The target is a DUF1273 domain-containing protein from Clostridiales bacterium.

Target sequence: MTDIYAERYRGLTQEQQTCCLTGHRKIPPGEERKIMVRARNILLRLIRDHNVRYFGVGGAVGFDMLAAEYLLNLKAHEEQQIKIISVLPYPAWREKEDWTDELRAREEKILQACDKVVYVRQEYEKGVFLLRDRKLVDGSAYCVSYCNQPQTGTAYTVKYALNHGVKVFNASSFNVMTLK

Starting minibinder sequence: SEIEEKIKKYKKKLEKLKEKIKKGMSKEETIKVLKEEFKKAKNARDLMAFLLANGKFVDENGYDEVFDEEFEED

The predicted pose of the binder on its target:
Amino acid sequence: MTDIYAERYRGLTQEQQTCCLTGHRKIPPGEERKIMVRARNILLRLIRDHNVRYFGVGGAVGFDMLAAEYLLNLKAHEEQQIKIISVLPYPAWREKEDWTDELRAREEKILQACDKVVYVRQEYEKGVFLLRDRKLVDGSAYCVSYCNQPQTGTAYTVKYALNHGVKVFNASSFNVMTLK
Amino acid sequence: SEIEEKIKKYKKKLEKLKEKIKKGMSKEETIKVLKEEFKKAKNARDLMAFLLANGKFVDENGYDEVFDEEFEED
Repeated sequence: MTDIYAERYRGLTQEQQTCCLTGHRKIPPGEERKIMVRARNILLRLIRDHNVRYFGVGGAVGFDMLAAEYLLNLKAHEEQQIKIISVLPYPAWREKEDWTDELRAREEKILQACDKVVYVRQEYEKGVFLLRDRKLVDGSAYCVSYCNQPQTGTAYTVKYALNHGVKVFNASSFNVMTLK
Repeated sequence: SEIEEKIKKYKKKLEKLKEKIKKGMSKEETIKVLKEEFKKAKNARDLMAFLLANGKFVDENGYDEVFDEEFEED
């Protein structure tokens, strides 16, 4: 078992090598190409020029799944040193979701392939999704976002990141600095 | 897996393209071929496979134009 003090020191060291990812659940038709290229270019710069090694992903449909799938395949084919961590609200969080069988299979494949799964709670409680958003950011020096408008869950997470000194790189033209 | 098979297919096409480059295909023609292949990638899995198969080659040669969006008139 790892010494708790050793994990705290590694957490501080790991923070400088950690990027979280957050984005909208809906991607407008025709935007996937642009988002994937922009996100790819940002992620590769973080890996290669800033020594980022750890990536936190949130498990939602849309950008979260797209980013997680890209990172897992990138790990398998090029950047074998990276670690992908799924940060989720609680184990049963998807039981009430109206997901297709295909989406459920995609998520299961992601969870089986990622390096670690973290649940911020063991069961639903009020505010657990916002807690998950904050925990996703808390330990990250960088954030790659797909945020195209204010007053969304994604915008909340990005605002939290900005207010806690996290460098945010956005995969759309929306100026996320307006969220401060 | 499905994405592994798509990556393999794109990598095969890239190797054939590299052979044409050795035989004198221009930079402009190379970018056009890759641009046309990128446009054919309509869904997320095709897009991902294209990026994983061709991305390094595009980056190393400075072919960033391959990823540019074209304006469509209607």

Nothing here was measured in a laboratory; all structures and binding outcomes are computed predictions.

## Variant 1: R45L

Each variant is compared with the parent sequence, the best design so far, initially the starting binder. R45, on the binder's third helix, sits near the like charges of target R106 and K109. How should R45L bind relative to the parent?

Result: Binding is predicted to be greatly impaired. No reliable bound structure emerges. Relieving repulsion cannot explain this, but the acidic target E69 is also nearby and may favor arginine.

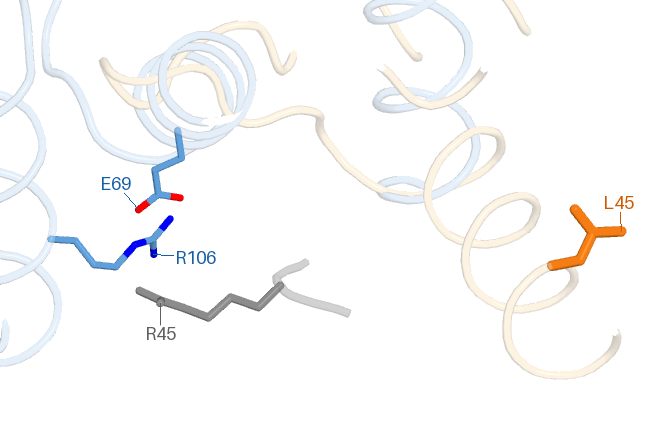
R45L on the parent's pose near target E69 and R106, with the old side chain gray, the new one orange and target residues blue. In every panel, a dashed line is a polar contact in that particular model; the text goes by what most predictions agree on, which may be fewer bonds.

## Variant 2: L51I

Binder L51, also on helix 3, rests against target M36 and R40. How does L51I rate as a modification?

Result: Very harmful, by prediction. The binder can no longer be placed with confidence. Isoleucine is just as hydrophobic but branches closer to the backbone, so this site probably depends on leucine's shape.

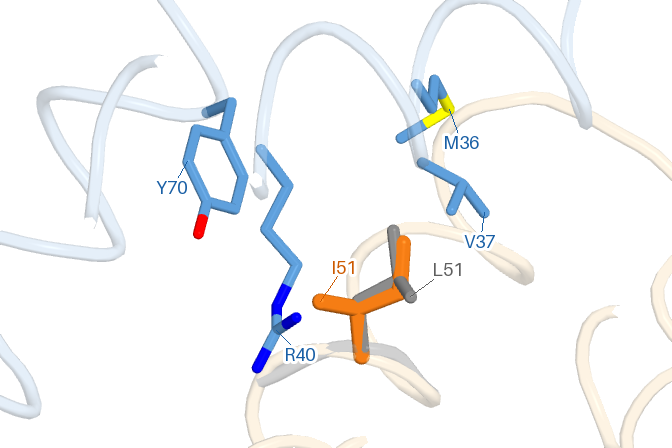
L51I on the parent's pose, with target M36, V37, R40 and Y70.

## Variant 3: E4Q

On the binder's first helix, E4 forms a hydrogen bond to target H77. Is E4Q an upgrade or a downgrade?

Result: Neither; the prediction is a sideways move, and the parent stays. Q4 hydrogen-bonds to target N73 instead, while binder I7 loses touch with target H77. One polar partner seems about as useful as the other.

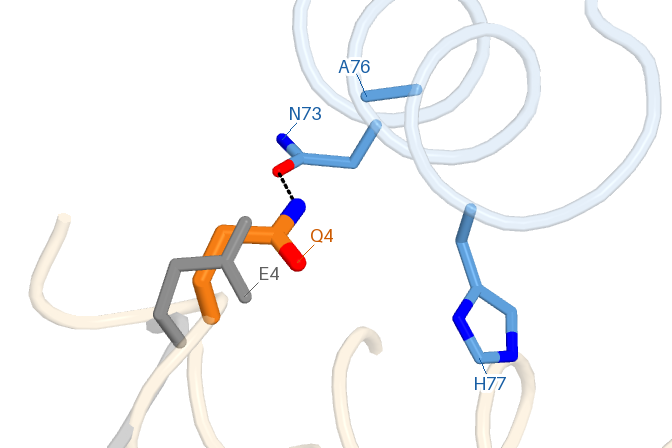
E4Q beside target N73, A76 and H77.

## Variant 4: L47A

Binder L47, on helix 3, lies against target R33 and M36. Is L47A bad news for binding?

Result: No, good news: predicted binding rises, and this variant becomes the parent sequence. A47 keeps both contacts, while binder A41 now meets target R33 and binder A44 meets target E32. A smaller side chain may let this region settle closer.

That apparently outweighs several costs. Binder I3 and I7 leave target N73 and H77, binder F38 loses its backbone hydrogen bond to target R33, and binder E2 approaches the like charge of target E102.

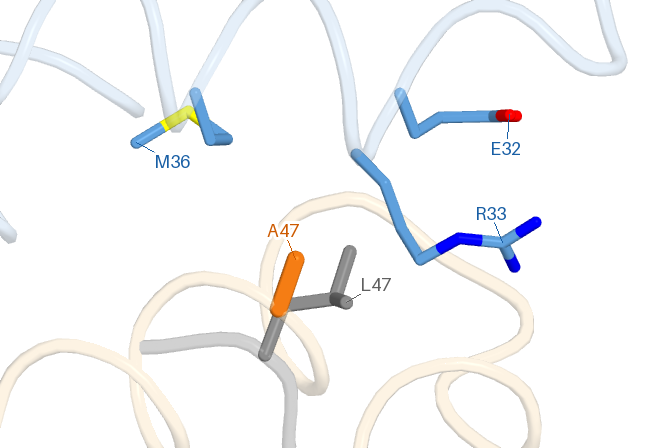
L47A with target E32, R33 and M36.

## Variant 5: L51A

In the new parent, binder L51 touches target M36, V37 and R40. Does L51A make a better or a worse binder?

Result: A much worse binder, as modelled. A51 only grazes R40. Contacts elsewhere rearrange, including new backbone hydrogen bonds to target E32 and N41, without making up the loss. Together with L51I, this suggests that both reach and shape matter here.

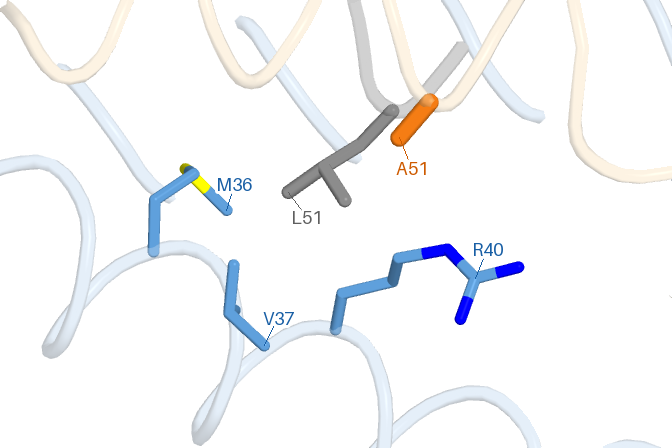
L51A facing target M36, V37 and R40.

## Variant 6: K11R

Binder K11, on helix 1, makes only glancing contact with target H77. Is K11R enhancing, neutral or detrimental for affinity?

Result: Neutral in the prediction, so the swap is not kept. R11 leans on H77 and hydrogen-bonds to it, but binder F71 loses contact with target R33. The gain and loss may cancel.

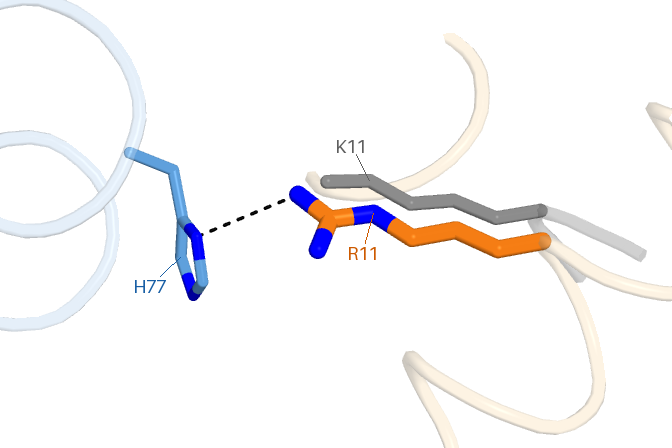
K11R next to target H77.

## Variant 7: K42E

Binder K42, in the loop before helix 3, just brushes target E32. What should we expect of K42E relative to the parent?

Result: Expect severely impaired binding. The calculation finds no convincing complex. Reversing the charge may create repulsion with E32, since charges act even where side chains hardly meet.

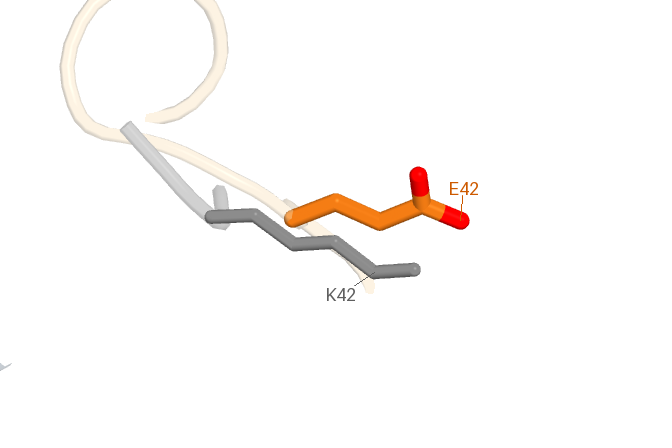
K42E on the parent's pose, with no target residue close enough to draw.

## Variant 8: F67H

On the binder's fourth helix, F67 covers target V37. How would you rate F67H?

Result: Most likely very harmful, according to the model. The bound arrangement becomes uncertain. Histidine keeps a ring but is smaller and more polar, which probably makes it a poor partner for valine's methyl groups.

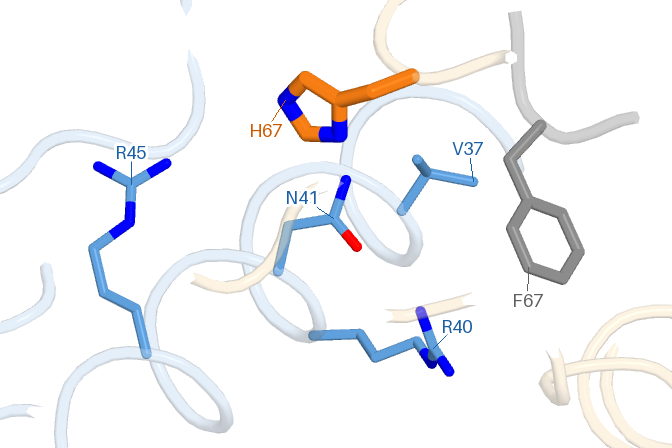
F67H on the parent's pose, with the target's V37, R40, N41 and R45.

## Variant 9: A47E

Binder A47, the alanine introduced earlier, nestles against target R33 and M36. Would A47E be an upgrade or a downgrade?

Result: A large predicted downgrade, with no dependable placement on the target. Glutamate could in principle pair with R33. However, alanine also outperforms leucine here, suggesting a tight space that tolerates bulk poorly and a buried charge even less.

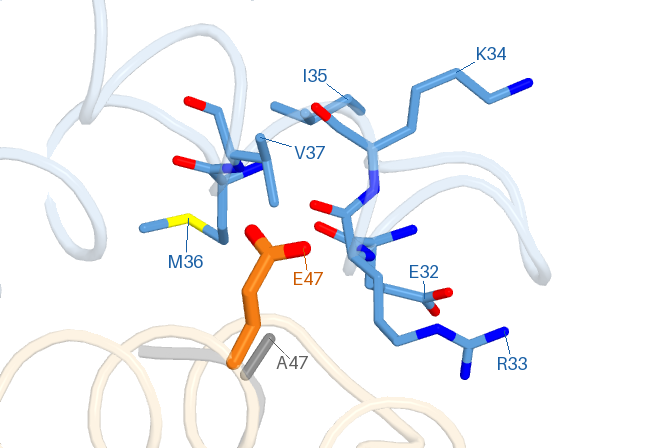
A47E on the parent's pose, with target residues E32 through V37.

## Variant 10: F38S

Binder F38, on helix 2, presses against target R33 and V37. Does F38S spell trouble?

Result: Yes, predicted binding suffers badly. No trustworthy bound structure is found. Small, polar serine probably cannot replace the broad surface that phenylalanine offers to valine and to arginine's long side chain.

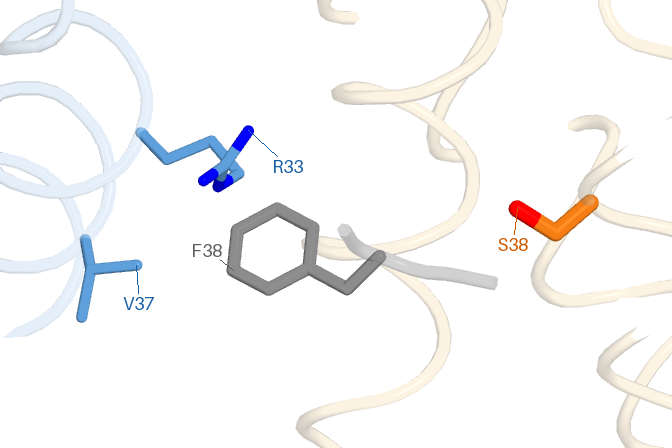
F38S on the parent's pose beside target R33 and V37.

## Variant 11: M48L

From helix 3, binder M48 reaches among target M36, L66, E69 and Y70. Is the binder better or worse with M48L?

Result: Far worse, the model predicts, and it cannot settle on a complex. Methionine's flexible, unbranched chain may thread between these residues in a way that the shorter, forked leucine cannot.

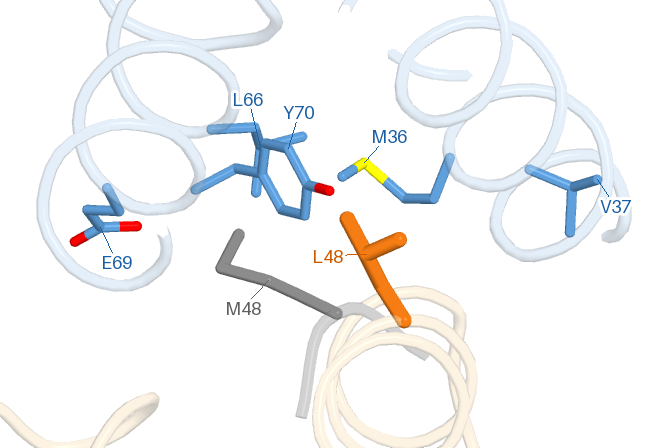
M48L on the parent's pose among target M36, V37, L66, E69 and Y70.

## Variant 12: F38L

The parent still has F38 lying against target R33 and V37. Would you class F38L as enhancing, neutral or detrimental?

Result: Strongly detrimental to computed affinity. As with serine, the binder's placement is unreliable. Hydrophobicity alone therefore seems insufficient, and the size or flat face of the aromatic ring is probably what fits.

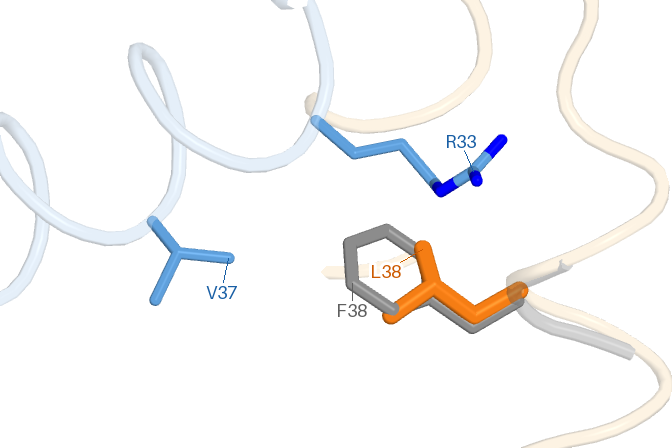
F38L on the parent's pose, with target R33 and V37.

## Variant 13: L52Q

Binder L52, on helix 3, sits against target Y70, N73 and L74. How is L52Q likely to compare with the parent?

Result: Binding is predicted to be impaired. Q52 retains contact with N73 but loses Y70 and L74. Its polar amide, carried on a short hydrocarbon stem, probably offers too little nonpolar surface for those two residues.

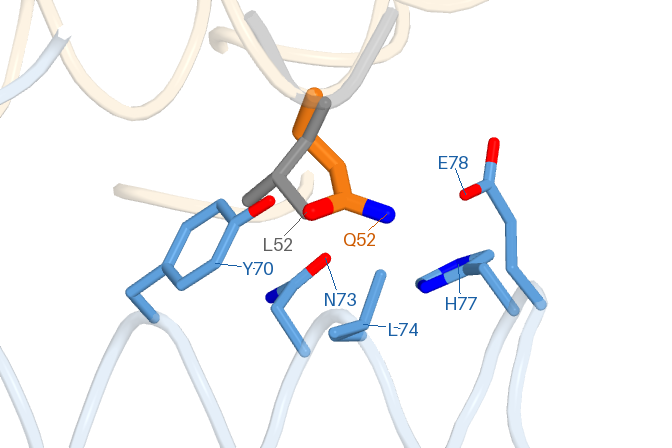
L52Q with target Y70, N73, L74, H77 and E78.

## Variant 14: N43R

Binder N43, in the loop before helix 3, is only lightly in touch with target E32. Does N43R rate as beneficial, harmful or neutral?

Result: Very harmful in the prediction, which yields no credible complex. The contacts do not explain this, since arginine might have attracted E32. One possibility is that asparagine caps the start of helix 3, a job arginine does poorly.

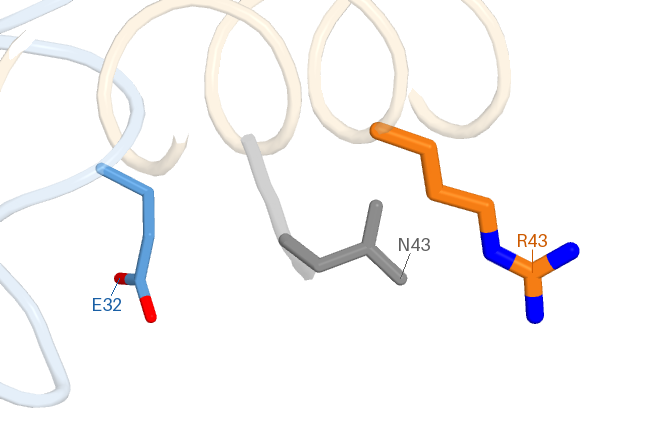
N43R on the parent's pose near target E32.

## Variant 15: F71M

Binder F71, on helix 4, leans against target R33. Is F71M a step up or a step down?

Result: A predicted step up. The parent sequence now carries L47A/F71M. M71 lies against target V37 and R38, while binder E70 gains contact with target R33 and K34, including a salt bridge to R33.

The backbones of binder K39 and A41 give up hydrogen bonds to R33, and binder E69 leaves target K34. Flexible methionine may suit the V37 surface while freeing R33 for an acidic partner.

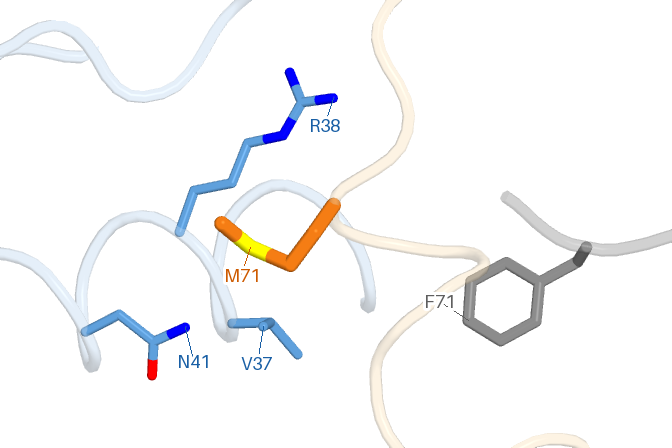
F71M with target V37, R38 and N41, the old binder laid onto the new pose.

## Variant 16: L52R

Binder L52 still touches target Y70, N73 and L74. Is L52R bad news?

Result: No, the predicted news is neutral, and the parent keeps leucine. R52 holds all three contacts and adds a hydrogen bond to N73 and a salt bridge to target E78, while binder M48 loses target L66.

Arginine's longer stem probably supplies the nonpolar surface that glutamine lacks. Its added polar bonds may do no more than repay the lost contact and the cost of shedding water.

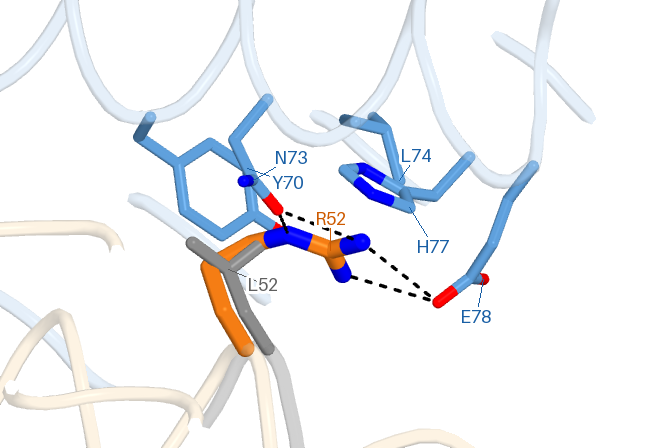
L52R among target Y70, N73, L74, H77 and E78.

## Variant 17: K39E

Binder K39, on helix 2, now only skims target R33. Does K39E give a better or a worse binder?

Result: A far worse one, by prediction. E39 has no stable target contact and the binder shifts. Target R33 loses its contacts with binder A41 and E70, including the salt bridge. The effect looks indirect, perhaps arising from a disturbed charge balance around R33.

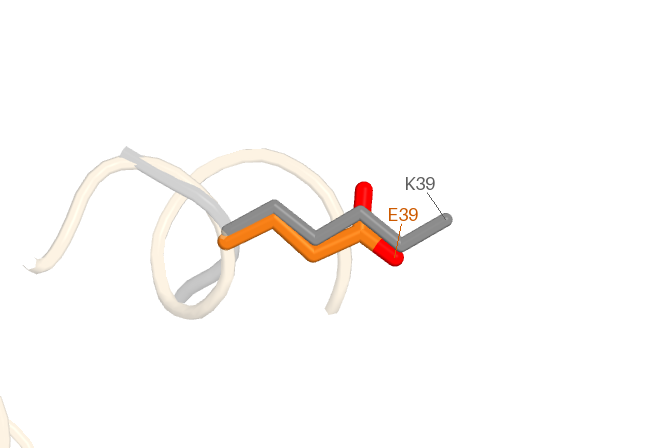
K39E with the old binder laid onto the new pose and no target residue close enough to draw.

## Variant 18: D64E

Binder D64, on helix 4, has no lasting contact with the target. Is the effect of D64E enhancing, neutral or detrimental?

Result: Highly detrimental to predicted binding, with no well-defined complex. Interface contacts offer no explanation. The shorter aspartate might help position helix 4, but that is speculation.

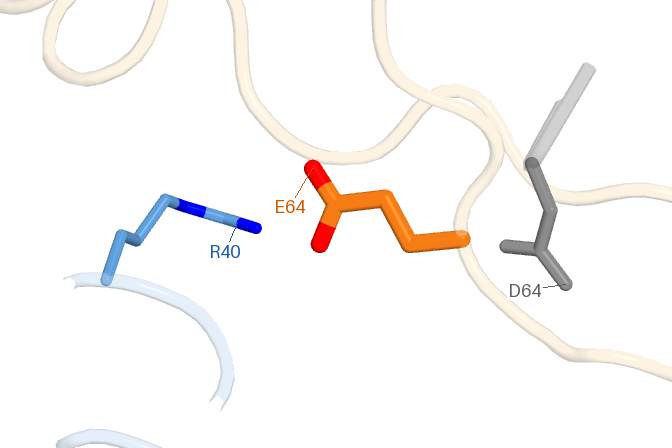
D64E on the parent's pose near target R40.

## The resulting design

The best design overall is L47A/F71M. It is predicted to bind far better than the starting binder, and its interface is modelled with confidence.

Final sequence: SEIEEKIKKYKKKLEKLKEKIKKGMSKEETIKVLKEEFKKAKNARDAMAFLLANGKFVDENGYDEVFDEEMEED

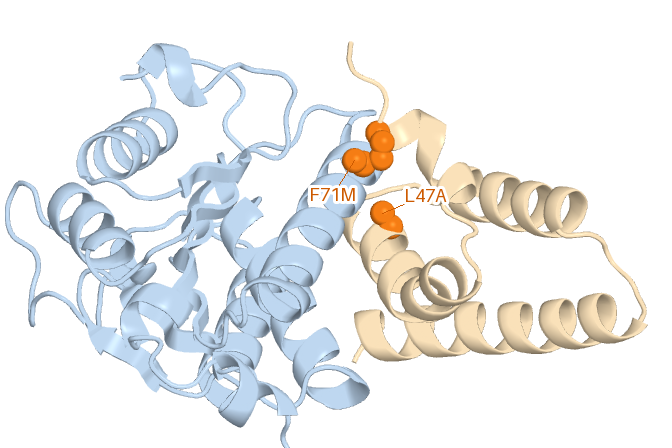
The whole final complex, with the target pale blue, the binder pale orange and the L47A/F71M side chains as orange spheres.

## What this target wants

The predictions favor a closely fitted nonpolar center over target M36, V37 and Y70. On the binder, that means an aromatic ring at 38, a small alanine at 47, flexible methionine at 48 and leucine at 51. Position 52 needs enough hydrocarbon to reach target Y70 and L74, which either leucine or arginine supplies. On helix 4, phenylalanine at 67 and methionine at 71 cover target V37.

Around this center, the final model pairs opposite charges. Binder D59 meets target R40 and R48, binder E70 meets target R33, and binder D74 meets target K34, though no swap tests these positions directly. Binder R45 bridges to target E69 and E102, which may explain its value despite the positive charge nearby.

The predictions argue against shrinking or reshaping the large central side chains, even with similar hydrophobic residues, and against bulk or negative charge at 47. They also favor keeping binder K39 and K42 rather than reversing their charge, and retaining N43 and D64, although these four residues touch the target little or not at all.